# Side-chain swaps in a minibinder against an HTH hxlR-type domain-containing protein

The target was an HTH hxlR-type domain-containing protein.

Target sequence: MRTPLPVDMFDEVCPSDLTPIRFGDKWAGMVVRCLEGGPRRFSELRVPLRGVTAKVLTASLRGLERDGFVRRTAHPDRTVEYELTPLGRSLLGPLDAACAWAAEHWEELLDAREAGVSGRRSPAAASPGPGRGPA

Starting binder sequence: SEELDRELRELMAELAELERRFRALAERTDNPRIRELAEKNAAQSREYRRLLERFLRRDFSDETKRYVIRLYRKIVAMSEYELEWWEAASQ

All structures and binding outcomes here were estimated by computation, and none has been measured.

## A89R

A89R, near the end of the binder's third helix, was predicted to bind more tightly than the starting design. Neither alanine nor arginine made a lasting contact with the target, so the contacts did not explain the gain. The mutant became the best design so far.

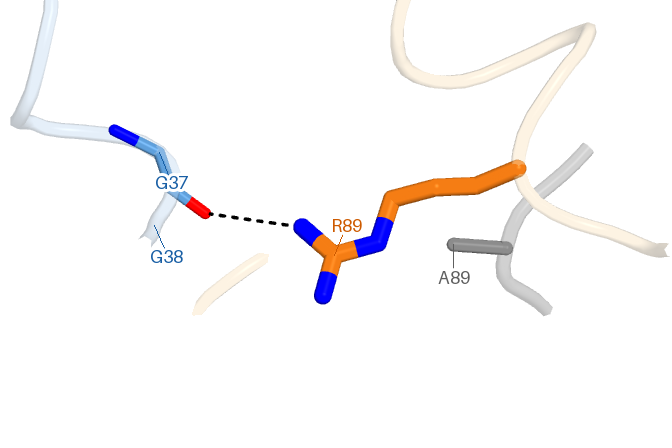
A89R near target G37 and G38, with the old side chain in gray, the new one in orange and target residues in blue. Each close-up shows one of several predicted models, with close polar atoms joined by dashes; the description keeps to bonds found in a majority of the models.

## A77I

A77I, in helix 3, was predicted to be neutral. Alanine had only grazed target M9 and F10, whereas isoleucine packed against both and against L5. Binder I75 also gained contact with target P15. The extra hydrophobic contact brought no computed advantage, and alanine stayed.

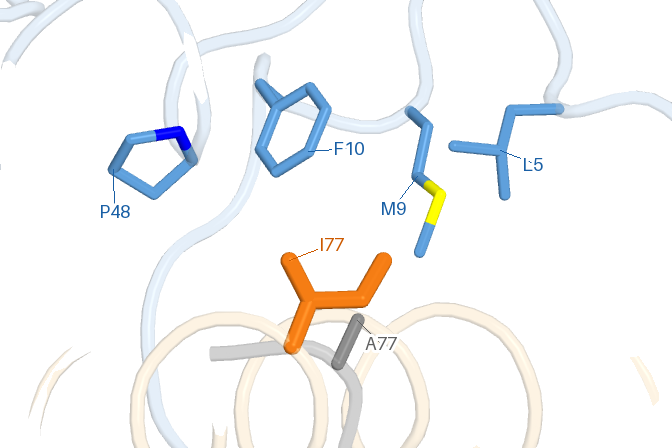
A77I with target L5, M9, F10 and P48.

## Y48W and I75V

Pairing Y48W in helix 2 with I75V in helix 3 left predicted binding about the same. Tryptophan kept the tyrosine's contact with target P15 and extended to A103 and W106. Valine settled against P15, which isoleucine had only brushed, while binder K74 lost its packing on target M9. The swaps may have been individually neutral or may have offset each other. Neither was kept.

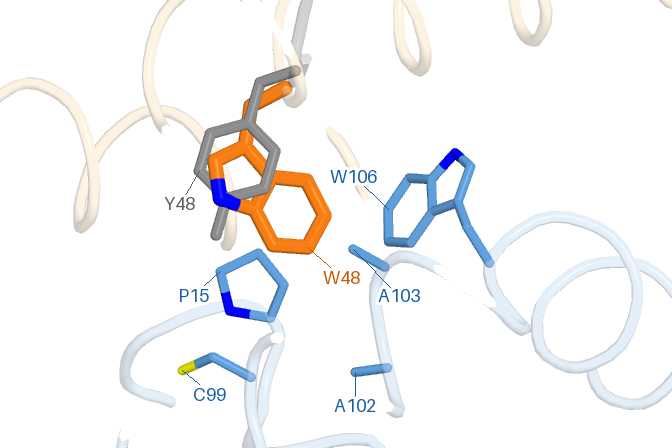
Y48W with target P15, C99, A102, A103 and W106.

## Y81W

Y81W, in helix 3, was favored by the calculation. Tyrosine had hydrogen-bonded to target R40 and the backbone of E44 while resting on V47 and P48. Tryptophan lacked those bonds in this model but packed against C34, R40, V47 and P48, and binder K40 gained packing on target D96. The broader ring probably covered this largely nonpolar patch better. The swap was carried forward.

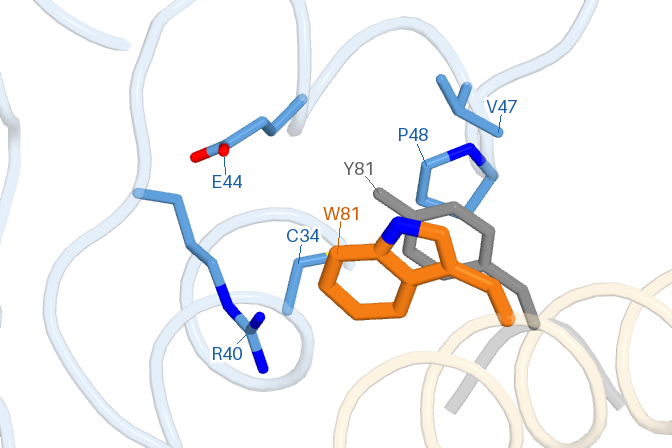
Y81W with target C34, R40, E44, V47 and P48.

## L51Y, K74I and M78S

The mutant combining L51Y in helix 2 with K74I and M78S in helix 3 was predicted to bind far more weakly. It could not be placed reliably on the target, so its contacts were unknown.

Beforehand, binder L51 had lain against target A103 and W106, binder K74 had packed on target M9 and hydrogen-bonded to its backbone, and binder M78 had rested on target R33 and C34. Tyrosine may have crowded the first site, isoleucine could not supply the lysine's hydrogen bond, and serine offered little packing surface. No single swap could be blamed, and all were discarded.

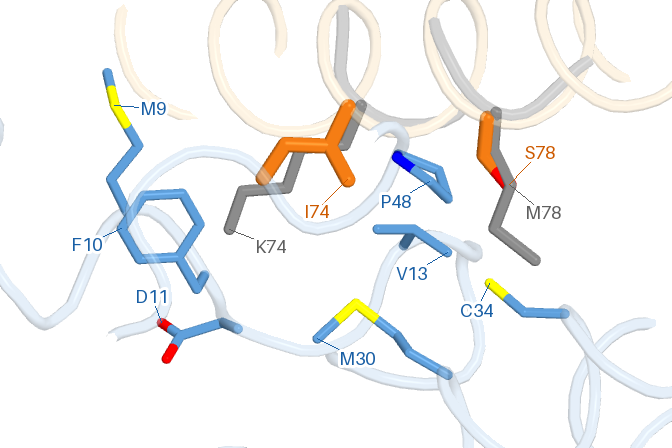
K74I and M78S, laid onto the earlier design's pose, with target M9, F10, D11, V13, M30, C34 and P48.

## M78F

M78F was predicted to be beneficial. Phenylalanine retained the methionine's contacts with target R33 and C34 and also reached M9 and F10, although binder W81 lost touch with target V47. A broad, rigid ring seemed to bridge these separate stretches of the target better than a slender, flexible chain. This mutant became the best design so far.

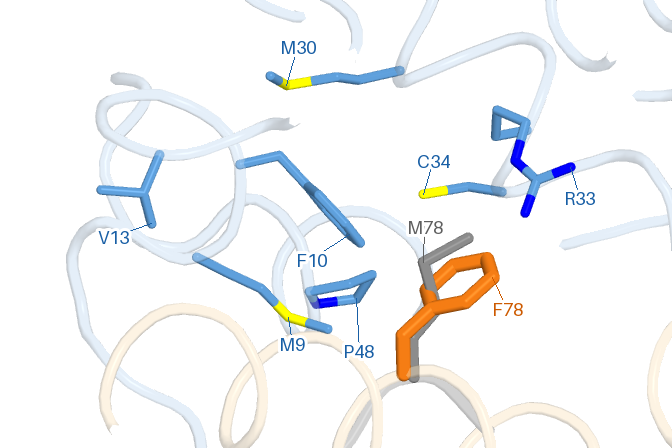
M78F with target M9, F10, V13, M30, R33, C34 and P48.

## L71Q and E80N

Together, L71Q and E80N in helix 3 were disfavored by the calculation. Leucine had packed on target P15 and W106, and glutamate on target R2, but neither replacement held a contact. The binder also shifted. Its V68 and Y72 left target W106 and its F78 left target M9, while its R54 and F55 moved onto W106 and its R58 formed a salt bridge with target E107.

Putting a polar amide into a hydrophobic contact at position 71 was a plausible cause, though E80N could have contributed. Both swaps were dropped.

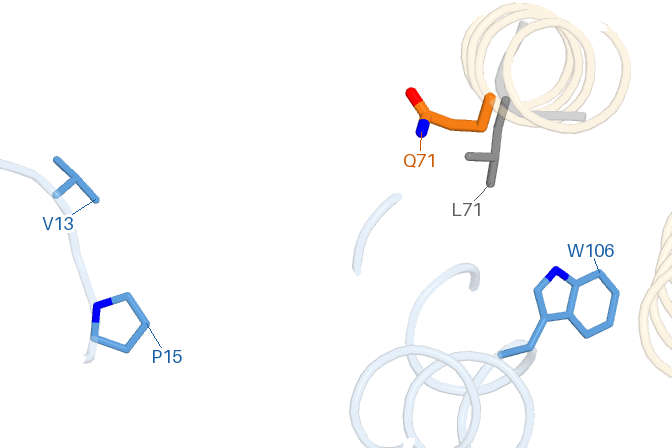
L71Q with target V13, P15 and W106.

## T64I

T64I, at the start of helix 3, made little difference to predicted binding. Threonine's hydroxyl had hydrogen-bonded to target E114, whereas isoleucine packed along R113 and E114. Charged residues have nonpolar stems, and contact with these may have made up for the lost bond. Threonine was retained.

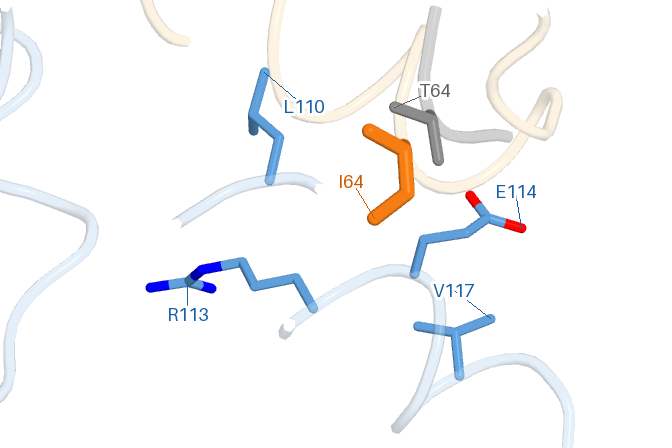
T64I with target L110, R113, E114 and V117.

## F78L

F78L was predicted to bind more weakly. Leucine packed only on target P48, giving up the ring's contacts with M9, F10, R33 and C34. Elsewhere, binder L51 gained a backbone hydrogen bond to target W106, and binder W81 returned to target V47. Hydrophobicity alone was apparently not enough at position 78, where reach and shape also seemed to matter. Phenylalanine stayed.

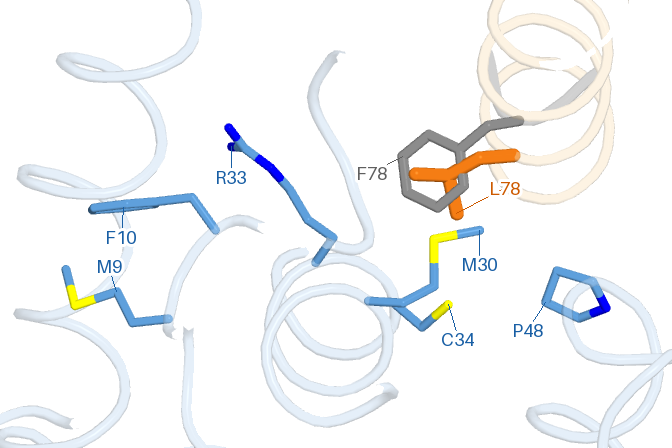
F78L with target M9, F10, M30, R33, C34 and P48.

## L37Y

The calculation was indifferent to L37Y in helix 2. Both side chains leaned on target E36, so the larger ring found no new partner. Other contacts rearranged, with binder L71 meeting target D17 and binder F78 trading target F10 for V13. The swap was not adopted.

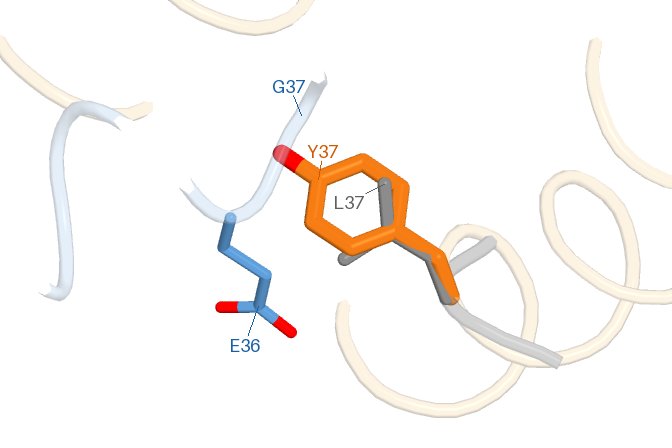
L37Y with target E36 and G37.

## K74R and W85G

K74R and W85G, both in helix 3, were jointly predicted to tighten binding. Lysine had packed on target D8 and M9 and formed a salt bridge with D8. Arginine kept these contacts, added packing on P6 and D11, formed salt bridges with D11 and D17, and hydrogen-bonded to the backbone of E12. Its guanidinium group can engage several oxygens at once, which probably suited this acidic stretch.

Glycine gave up the tryptophan's packing on target R40 and E44, while binder F78 reached target M30 but left F10. Since neither swap was tested alone, the glycine may have helped or merely been tolerated. Both entered the best design so far.

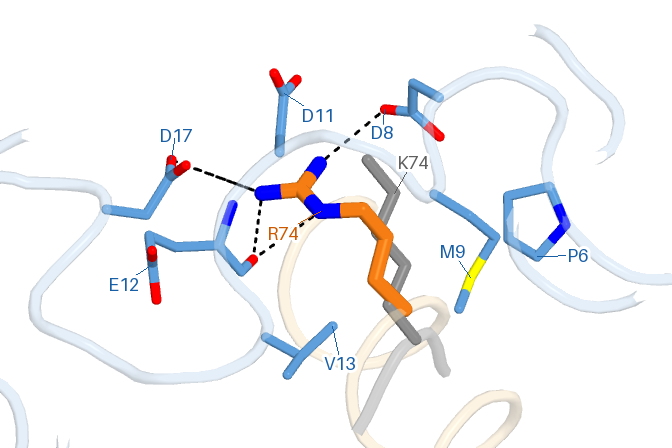
K74R with target P6, D8, M9, D11, E12, V13 and D17.

## F78V and E82Q

The helix 3 pair F78V and E82Q was predicted to be deleterious. Phenylalanine had spanned target M9, V13, M30, R33, C34 and P48, but valine only skimmed M30 and P48. Glutamine removed a negative charge near target E36 and hydrogen-bonded to the backbone of target R33, while binder R74 lost its salt bridge to target D8.

Given the result with F78L, loss of the ring was the likelier cause. Neither swap was kept.

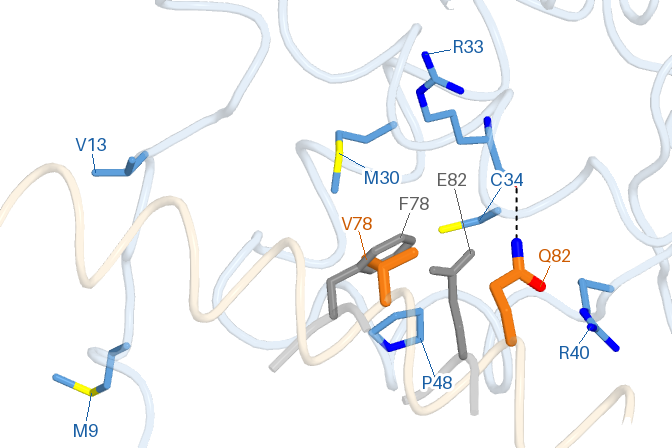
F78V and E82Q with target M9, V13, M30, R33, C34, R40 and P48.

## R73E

R73E, in helix 3, was neutral in the calculation. Arginine had scarcely reached target P6, and glutamate had no steady partner, which probably explained why reversing the charge mattered so little. Binder R89 gained a hydrogen bond to the backbone of target P39, and binder R74 lost its salt bridge to target D8. The best design so far was unchanged.

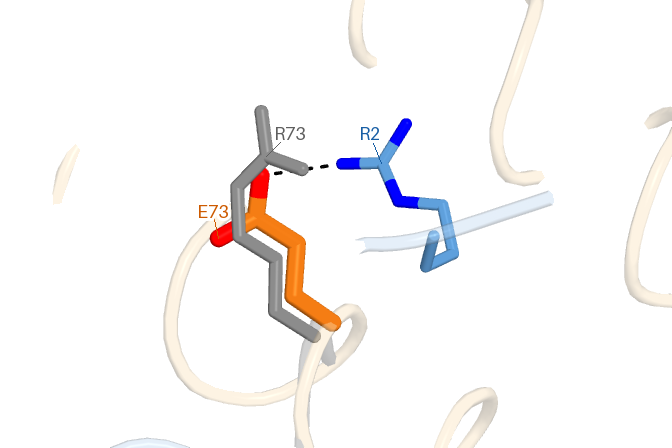
R73E with target R2.

## N41Y

N41Y, in helix 2, was predicted to bind about as well as the best design so far. Asparagine had made no stable contact, whereas tyrosine packed on target E36 and hydrogen-bonded to it. However, binder R33, K40 and W86 lost their packing on target G37, D96 and G38, respectively, possibly cancelling the gain. Asparagine remained.

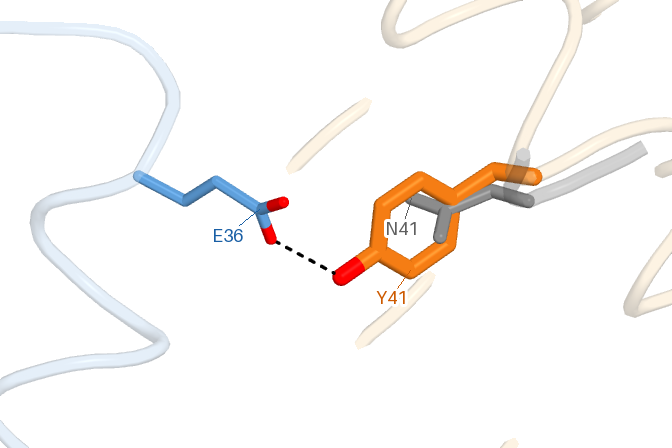
N41Y with target E36.

## R21E, Y72F and R73E

Combining R21E in helix 1 with Y72F and R73E in helix 3 was favored by the calculation. Position 21 held no target contact before or after. Phenylalanine packed on target W106 as tyrosine had, and E73 only grazed target L5.

R73E alone had been neutral, so the gain probably required at least one of the other swaps. Removing a hydroxyl beside W106 or making the binder more negative might have helped, but the contacts offered no clear explanation. All three swaps were carried forward.

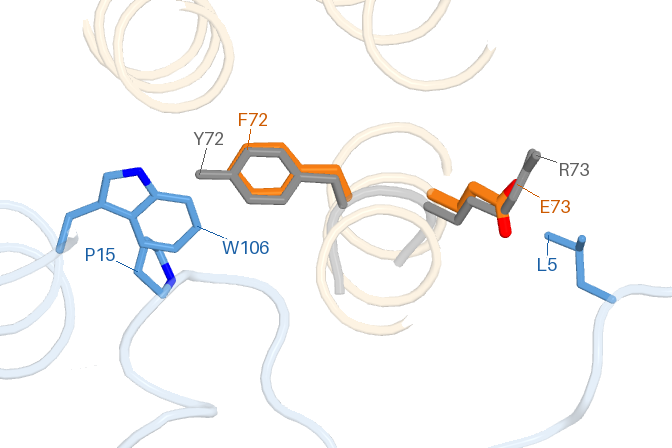
Y72F and R73E with target L5, P15 and W106.

## L37I, E47I and E82K

L37I and E47I in helix 2, together with E82K in helix 3, left predicted binding essentially unchanged. Position 37 still rested on target E36, and position 47 still only brushed target A103. Lysine removed the like-charge pairing with target E36 but formed no salt bridge. Binder R89 gained packing on target R40, while binder R70 and W81 lost their polar links to target D8 and E44, respectively. The mutant was set aside.

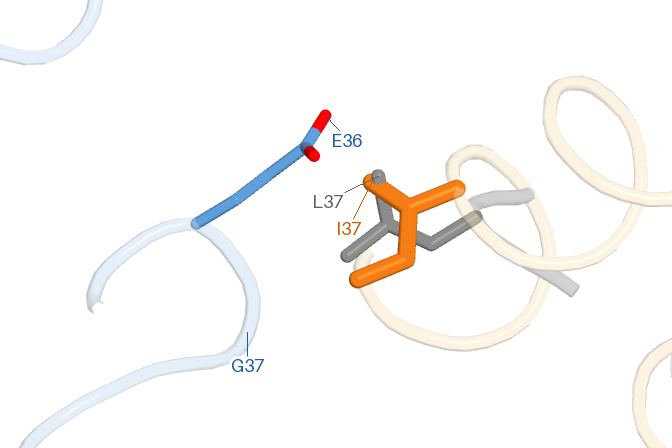
L37I with target E36 and G37.

## T64V

T64V was predicted to be neutral. Like isoleucine earlier, valine exchanged the hydrogen bond to target E114 for packing on R113 and E114. The hydroxyl thus appeared replaceable, but nonpolar contact offered no advantage, and threonine stayed.

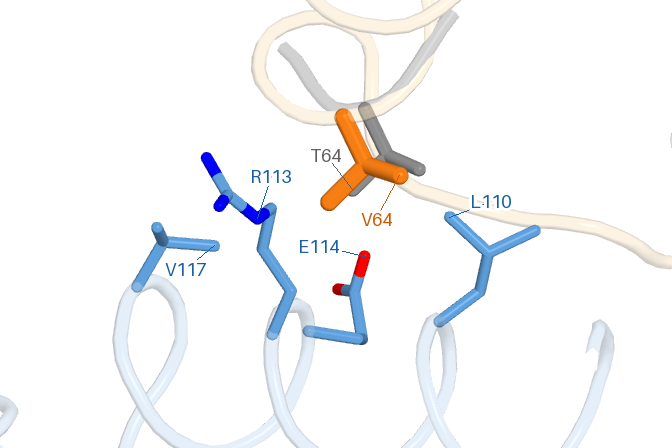
T64V with target L110, R113, E114 and V117.

## E82Q

On its own, E82Q had no clear effect on predicted binding. Glutamine removed the negative charge beside target E36 but made only glancing contact with target R33, E36 and R40. Binder R70 lost its salt bridge to target D8. Although obtained in a later background, this result supported F78V as the costly half of the earlier pair. Glutamate was retained.

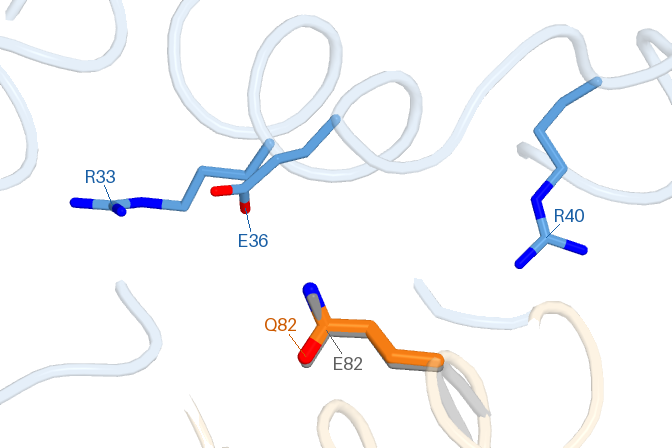
E82Q with target R33, E36 and R40.

## D59S

D59S, in the loop between helices 2 and 3, was neither favored nor disfavored by the calculation. Neither residue engaged the target, consistent with a position outside the interface, although binder R70 again lost its salt bridge to target D8. The swap was not kept.

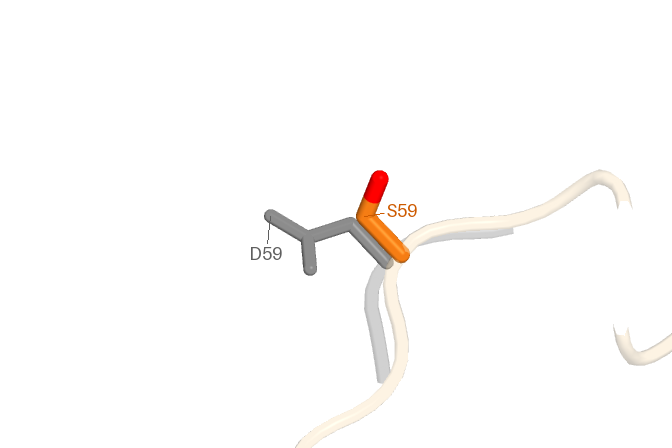
D59S, with no target residue close enough to be drawn.

## The final design

The best design overall carried R21E, Y72F, R73E, K74R, M78F, Y81W, W85G and A89R. It was predicted to bind far more tightly than the starting design, and its interface was modelled with confidence.

Final binder sequence: SEELDRELRELMAELAELEREFRALAERTDNPRIRELAEKNAAQSREYRRLLERFLRRDFSDETKRYVIRLFERIVAFSEWELEGWEARSQ

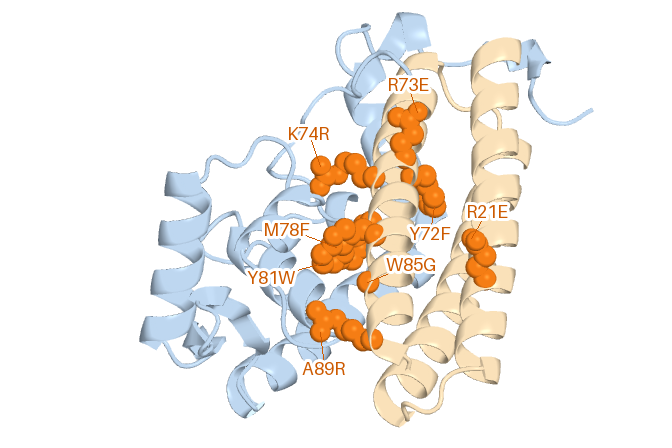
The final complex, with the target in pale blue, the binder in pale orange and side chains that differ from the start as orange spheres.

## What this target wants from a binder

The predictions most clearly favored large aromatic side chains on helix 3. Binder F78 covered target V13, M30, R33, C34 and P48, while binder W81 lay across target C34, R40, E44, V47 and P48. Arginine at position 74, beside the target's acidic stretch, belonged to a favored pair, though only its packing on target D11 persisted in the final model.

A second hydrophobic patch, around target W106 and L110, was covered by binder L51, F55, F60, V68 and F72. Salt bridges bordered the interface, joining binder K40 to target E36 and D96, binder R58 to target D111, and binder R70 to target D8. Most of these binder positions were never varied, so their preferences remained untested.

Added bulk at binder positions 37, 41, 64 and 77 brought no predicted gain, nor did removing the charge at 82. The calculations argued against smaller aliphatic side chains at 78. Less certainly, because the swaps came in groups, they argued against a polar residue at 71 and against combining tyrosine at 51, isoleucine at 74 and serine at 78.